# Substitutions in a minibinder against heat shock protein 70

The target was heat shock protein 70 from Pentapetalae.

Target sequence: MSGKGEGPAIGIDLGTTYSCVGVWQHDRVEIIANDQGNRTTPSYVAFTDTERLIGDAAKNQVAMNPTNTVFDAKRLIGRRFSDPSVQSDMKHWPFKVVPGAGDKPMIVVNYKGEEKQFSAEEISSMVLIKMKEIAEAYLGITIKNAVVTVPAYFNDSQRQATKDAGVISGLNVMRIINEPTAAAIAYGLDKKAASVGEKNVLIFDLGGGTFDVSLLTIEEAFSR

Starting binder sequence: RSIFEFLKEEFKGFDPKEARAVLVAIVAYFANNYDDDDFEDFDEIFDYLDELFREVEKEIRER

In silico complex, binder last:
Amino acid sequence: MSGKGEGPAIGIDLGTTYSCVGVWQHDRVEIIANDQGNRTTPSYVAFTDTERLIGDAAKNQVAMNPTNTVFDAKRLIGRRFSDPSVQSDMKHWPFKVVPGAGDKPMIVVNYKGEEKQFSAEEISSMVLIKMKEIAEAYLGITIKNAVVTVPAYFNDSQRQATKDAGVISGLNVMRIINEPTAAAIAYGLDKKAASVGEKNVLIFDLGGGTFDVSLLTIEEAFSR
Amino acid sequence: RSIFEFLKEEFKGFDPKEARAVLVAIVAYFANNYDDDDFEDFDEIFDYLDELFREVEKEIRER
């Protein structure tokens, strides 16, 4: 068992609609394109009569298979079925969501002629498997270690469910880090616009997000 | 307190692989949430962050 996790670690943004994976190689961060040449991969999982599709393939067939093509799992992960945000989001999804044990939202699909139920972390694990495979194809080696981003407002249940998705996928999630806030990202982009003065930036730190604070501090120092 | 010293305290106890993977995940987030034109505007910021992380990693390893 020694030696597991000695390859390079990857970084994954597990986004609501798209995911992205990178690696440290050739003395820099490299963002890895998938087998279609895209640097982002839809956070989509589709279930058909014959197979399971993940990413571009899943999204590409959604019009023909809407009730069995799952997306937006990040909006469910770590939440209860009765959560008002889940109840609201369900009105917009073509796939069915039902309450499971402990009021856990379960996604219902037809897979190979059988009705199946999956938790949000199980769906997210399938996306993580795809991102791991994209990195492995690029590197030519097995990957075990990852850092995954989550929103700063994610609570403990949501963070644990994201880690659980990692475990299911076979990845060792070394760390969960907070995504930069949208305001911090917008502020950083505006610093490249030499002709534009400073904009008012509203930055929320909802707790626990040391790297969100570190990123903003680095951006401030850089702009000086 | 300088950004370098702040990050050094935040990364105290990290191995270099973990610190690099954190930077990679941050860049992946930007690549995922901005188009190519916007992402290129971040190049200088990313280069600065990359150099800063390397210096912090070097300090941690040399302890």

All structures and binding outcomes here are a model's in silico predictions, not measurements.

## Round 1: I3→K, Y34→V and F42→Q

Together, I3→K, Y34→V and F42→Q were disfavored by the calculation, and the starting design remained the running best. Binder Y34, in a loop, had rested against target L189, a contact the shorter valine did not keep. Positions 3 in helix 1 and 42 in helix 3 had no lasting partners before or after. The binder shifted, its Y48 reaching target K192 while its L23 left target V29 and its D50 and R54 left target W24. Lost packing may explain the decline, but no single substitution could be blamed.

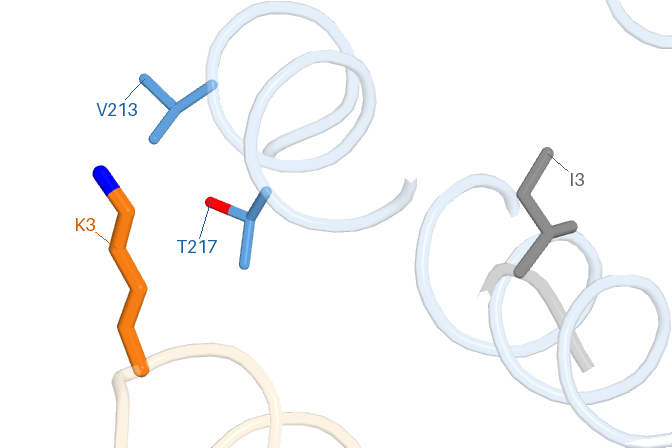
I3→K near target V213 and T217, with the old binder overlaid on the new pose, the old side chain gray, the new one orange and target residues blue. Here and below, any dashes link polar atoms that lie close in one sampled model; some don't hold up in repeat predictions, and the text doesn't count them.

## Round 2: R1→M

R1→M left predicted binding essentially unchanged and was not kept. Neither the charged arginine nor the nonpolar methionine engaged the target from the binder's N-terminus. The pose moved and binder K17 met target P8, without evident benefit.

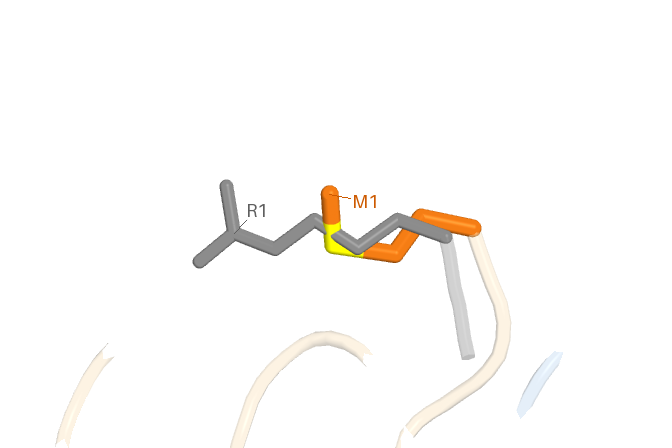
R1→M, with the old binder overlaid on the new pose and no target residue near enough to draw.

## Round 3: D50→L

D50→L was computed to be about neutral, so the running best stood. The aspartate, in helix 3, had lain against target W24. Leucine preserved that contact and also reached target R28. A hydrophobic side chain is a natural neighbor for tryptophan, but here it brought no clear advantage.

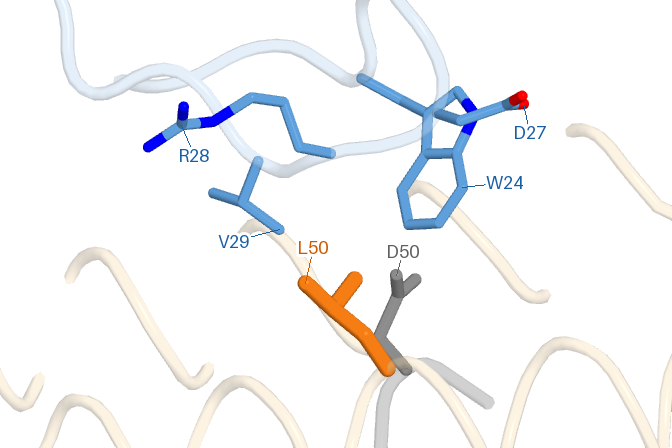
D50→L beside target W24, D27, R28 and V29.

## Round 4: I3→K, V24→A and R54→I

With I3→K, V24→A and R54→I, predicted affinity stayed about level, and none was carried forward. Binder V24, in helix 2, had nestled among target G11, G22, V23, W24 and V29, whereas alanine only grazed G11. In helix 3, isoleucine gave up the arginine's contact with target W24, along with its salt bridge to target D27 and its hydrogen bond to that residue's backbone. Position 3 still had no partner, and the shifted pose separated binder I26 from target I177. The contacts did not explain why so many losses cost so little.

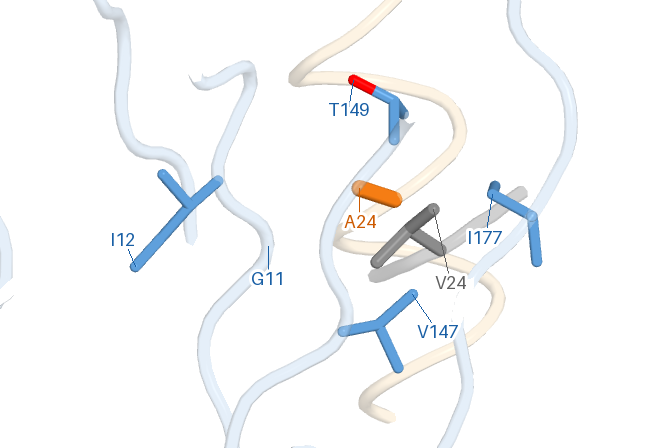
V24→A near target G11, V147 and I177, with the old binder overlaid on the new pose.

## Round 5: E18→V, E44→K and R54→E

The variant carrying E18→V, E44→K and R54→E was far less likely to bind, by the model, and was discarded. Each original residue had formed a salt bridge: E18 in helix 2 with target R175, and E44 and R54 in helix 3 with target K192 and D27, respectively. The variant could not be placed reliably, so its contacts were unknown. Removing one charge and reversing two plausibly traded attraction for repulsion, though the individual effects could not be separated.

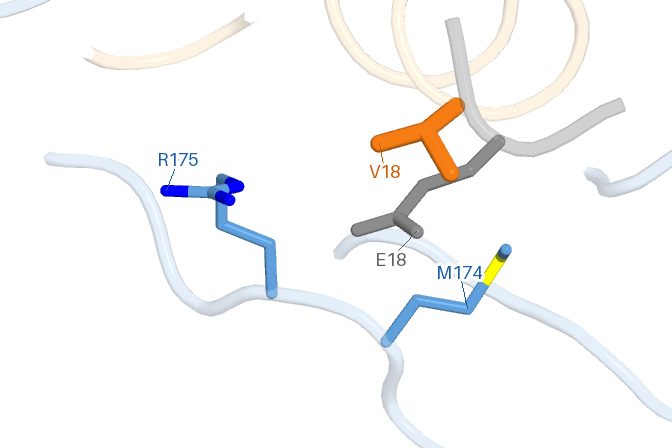
E18→V beside target M174 and R175.

## Round 6: L23→I

L23→I made little difference to predicted binding, and leucine stayed. From helix 2, it had leaned on target W24 and V29, while isoleucine, which branches closer to the backbone, only brushed V29. As the pose adjusted, binder I26 met target F204, binder F30 met target L202, and binder D36 formed a salt bridge with target R39. These gains may have offset the local loss.

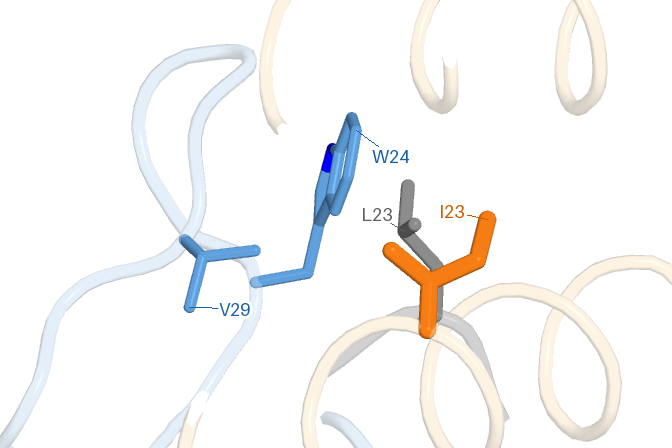
L23→I next to target W24 and V29.

## Round 7: E10→D, E18→F and L49→P

The combination of E10→D, E18→F and L49→P was strongly disfavored by the calculation and was dropped. Binder E10, in helix 1, had touched target T210, and E18 had lain along target M174 while pairing with R175. Binder L49 had no persistent target contact. No dependable pose emerged for the variant. Phenylalanine cannot form a salt bridge, and proline could have disrupted helix 3, so there was more than one plausible cause.

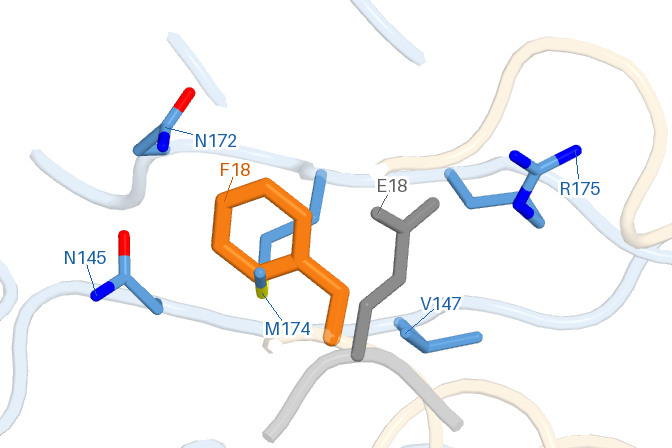
E18→F near target V147, M174 and R175, with the variant overlaid on the earlier pose.

## Round 8: E18→A

E18→A alone reduced predicted binding, so glutamate was retained. Alanine lost the salt bridge to target R175 and made only glancing contact with target V147 and M174. The binder also moved, its D36 pairing with target R39 and its R54 slipping off target W24. This isolated substitution suggested that the glutamate's reach and charge mattered, and that their loss had contributed in rounds 5 and 7.

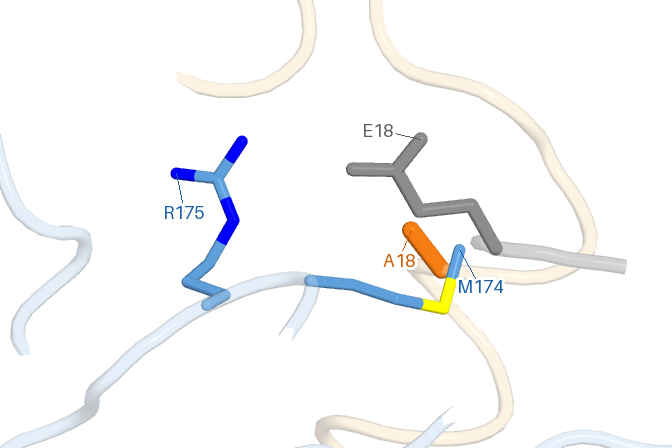
E18→A beside target M174 and R175.

## Round 9: D50→S

D50→S was favored by the calculation and became the running best. Like aspartate, serine sat against target W24, but it also contacted target R28 and hydrogen-bonded to the backbone of target V29. The accompanying shift brought binder F53 onto target W24. Leucine had likewise removed the charge and reached R28 in round 3, without benefit. The likelier explanation was therefore serine's small size and its hydroxyl, which suited the polar backbone of the target strand.

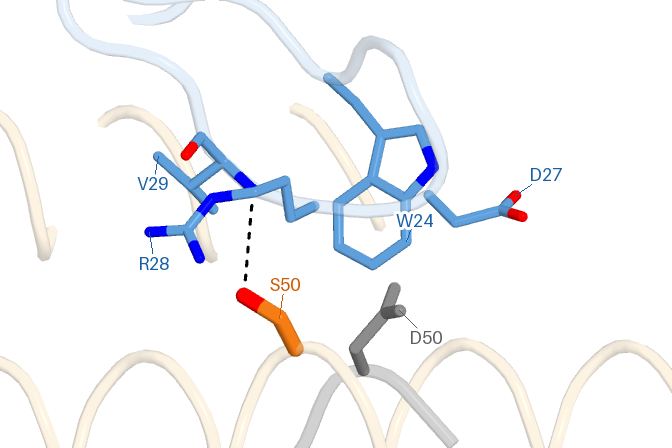
D50→S beside target W24, D27, R28 and V29.

## Round 10: F53→Y

When F53→Y was added to the S50 design, predicted affinity increased, giving a new running best. In helix 3, the phenylalanine had touched target W24 and F222, and tyrosine kept only W24. Elsewhere, binder L23 settled against target W24 and binder D43 formed a salt bridge with target R39. No hydrogen bond to the target appeared for the new hydroxyl, so the gain may have come from the altered pose.

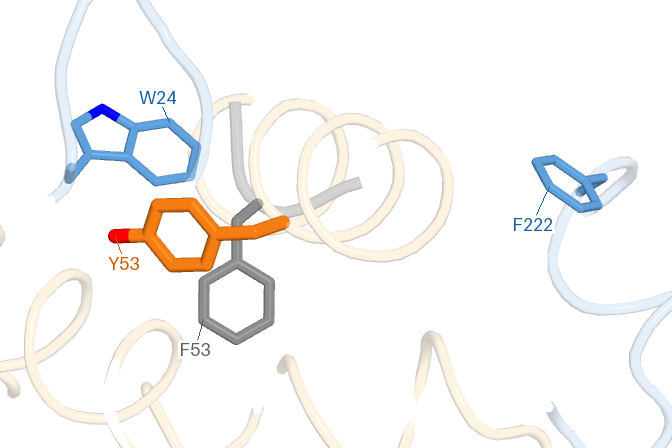
F53→Y with target W24 and F222.

## Round 11: R54→I

On its own, R54→I was neither favored nor disfavored by the calculation, and it was not adopted. The pose shifted, and isoleucine maintained the arginine's packing against target W24 and D27 while losing the hydrogen bond to the D27 backbone. As round 4 had hinted, the arginine's polar interactions seemed dispensable.

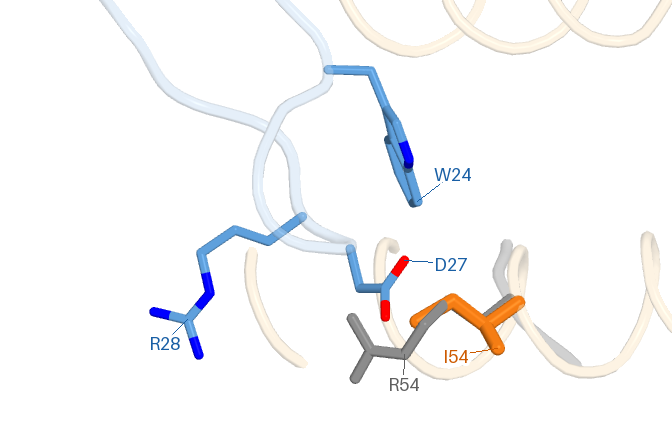
R54→I near target W24, D27 and R28.

## Round 12: A25→L

A25→L was computed to be unfavorable, and the running best kept its alanine. That methyl group, on helix 2, had fitted against target strand residues G11 and V147. Leucine touched these and extended to target I12, V148, T149 and I177. However, the binder shifted, and its V22, V24 and I26 lost their respective contacts with target V147, G11 and I177. The bulkier side chain probably acted as a wedge, gaining contacts at its neighbors' expense.

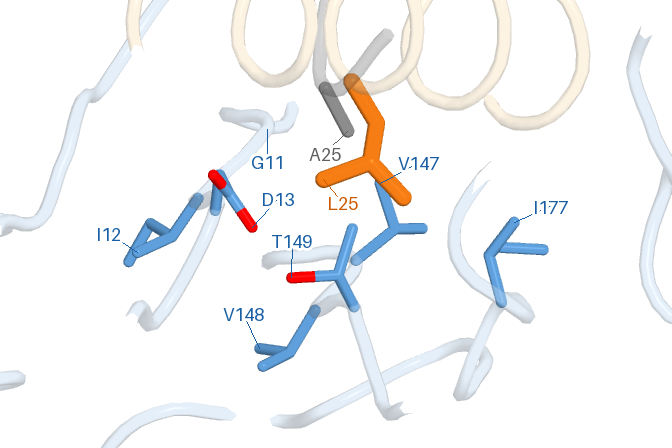
A25→L among target G11, I12, V147, T149 and I177.

## Round 13: F11→W, N32→Y and Y48→L

After F11→W, N32→Y and Y48→L, predicted affinity decreased sharply, and the set was rejected. Binder F11 in helix 1 and Y48 in helix 3 had made no consistent target contact. N32 in helix 2, by contrast, had hydrogen-bonded to target D13 and the backbone of Y18 while fitting against S19 and C20. The variant had no trustworthy pose to inspect. Forcing a large ring into that close polar site was the likeliest cause, although the other substitutions might have disturbed the binder's fold.

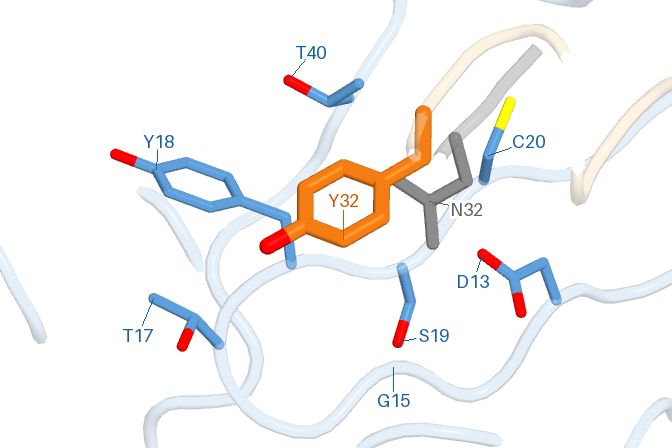
N32→Y among target D13, Y18, S19 and C20.

## Round 14: F6→M, A21→G and F30→Y

F6→M, A21→G and F30→Y made the design less likely to bind, by the model, and were set aside. Binder A21, in helix 2, had been seated on target A9 and V147, while glycine only skimmed these and G11. Position 30, on the same helix, stayed against target I185, and position 6 in helix 1 had no regular partner either way. In the shifted pose, binder K17 reached target M174 and binder I45 reached target L189. Glycine's poorer packing and low helix propensity offered a reasonable explanation, but it was not tested alone.

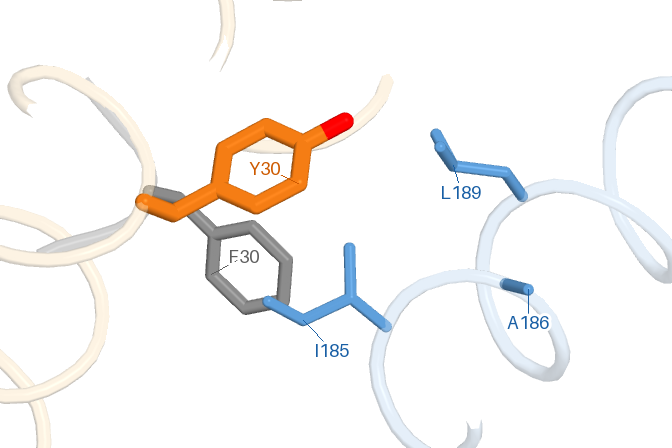
F30→Y beside target I185, A186 and L189.

## Round 15: K17→F

K17→F greatly reduced predicted binding and was not kept. The lysine, early in helix 2, had run along target loop residues P8 and A9 and hydrogen-bonded to the backbone of G7. With phenylalanine, the model found no convincing placement for the binder. The loop apparently suited a flexible chain with a hydrogen-bonding tip, which a rigid, nonpolar ring could not imitate.

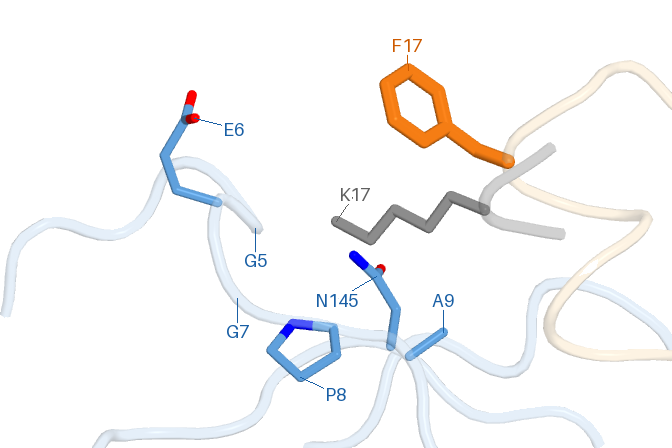
K17→F near target E6, G7, P8 and A9, with the variant overlaid on the earlier pose.

## Round 16: V24→A, N33→S and Y34→V

Combining V24→A, N33→S and Y34→V improved predicted binding, and all three entered the running best. Binder A24 kept contact with target G22, V23 and V29 but released G11 and W24. At the end of helix 2, serine gave up the asparagine's hydrogen bond to target D13 and lightly touched target I185. Position 34 exchanged a faint contact with target A182 for one with L189.

The binder resettled, bringing its A28 against target V21 and its F39 against target I31. Binder D36 replaced D43 as the salt-bridge partner of target R39, and binder N32 lost contact with target S19. The smaller side chains may have allowed a better overall fit, but none could be credited alone. V24→A had appeared in a neutral set and Y34→V in an unfavorable one, so context probably mattered.

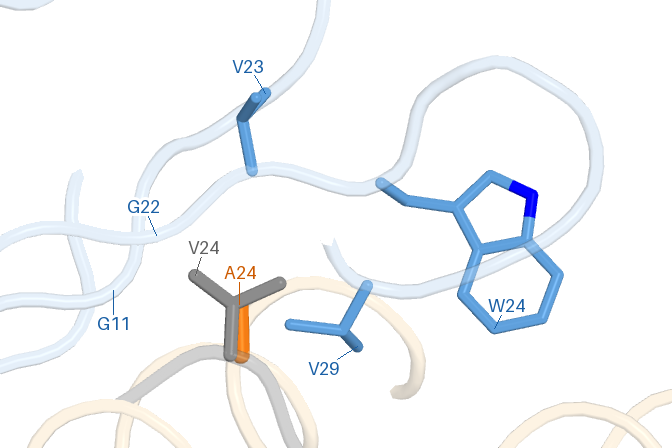
V24→A among target G11, G22, V23, W24 and V29.

## The final design

The overall best design came from round 16 and carried V24→A, N33→S, Y34→V, D50→S and F53→Y. Its predicted binding was far better than that of the starting design, and its interface was modelled with confidence.

Final binder sequence: RSIFEFLKEEFKGFDPKEARAVLAAIVAYFANSVDDDDFEDFDEIFDYLSELYREVEKEIRER

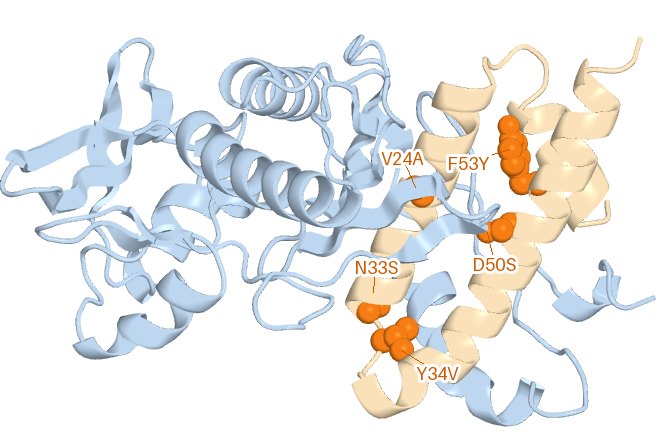
The whole final complex, with the target pale blue, the binder pale orange and the side chains that differ from the start as orange spheres.

## What this target wants from a binder

The predictions favored a helix lying close against the target's strands, with small side chains at binder positions 21, 24, 25 and 28. Alanine was preferred to leucine at 25, while 24 accommodated valine or alanine. Around these, binder V22, L23, I26 and V27 covered target V147, I177, W24, V29 and I31, and the rings of binder Y29 and F30 met target P180 and I185. Several of these roles were inferred from the modelled structure alone.

The favored designs also kept polar anchors near both ends of that helix: K17 for the target loop around G7, E18 for target R175, and N32 for target D13 and the Y18 backbone. On helix 3, the calculation preferred a small hydrogen-bonding serine at 50, facing the backbone of target V29, and tyrosine at 53, against target W24. Binder aspartates 36, 41, 43 and 47 complemented target R39, K192 and R28, while positions 1 and 54 tolerated nonpolar replacements.

The predictions argued against bulk at 25, phenylalanine at 17 and loss of the glutamate at 18. With less certainty, because they appeared only in combinations, they also argued against tyrosine at 32, glycine at 21, proline within helix 3 and reversed charges at salt bridges. Extra contacts from one side chain were no guarantee of better predicted binding, especially when they unseated its neighbors.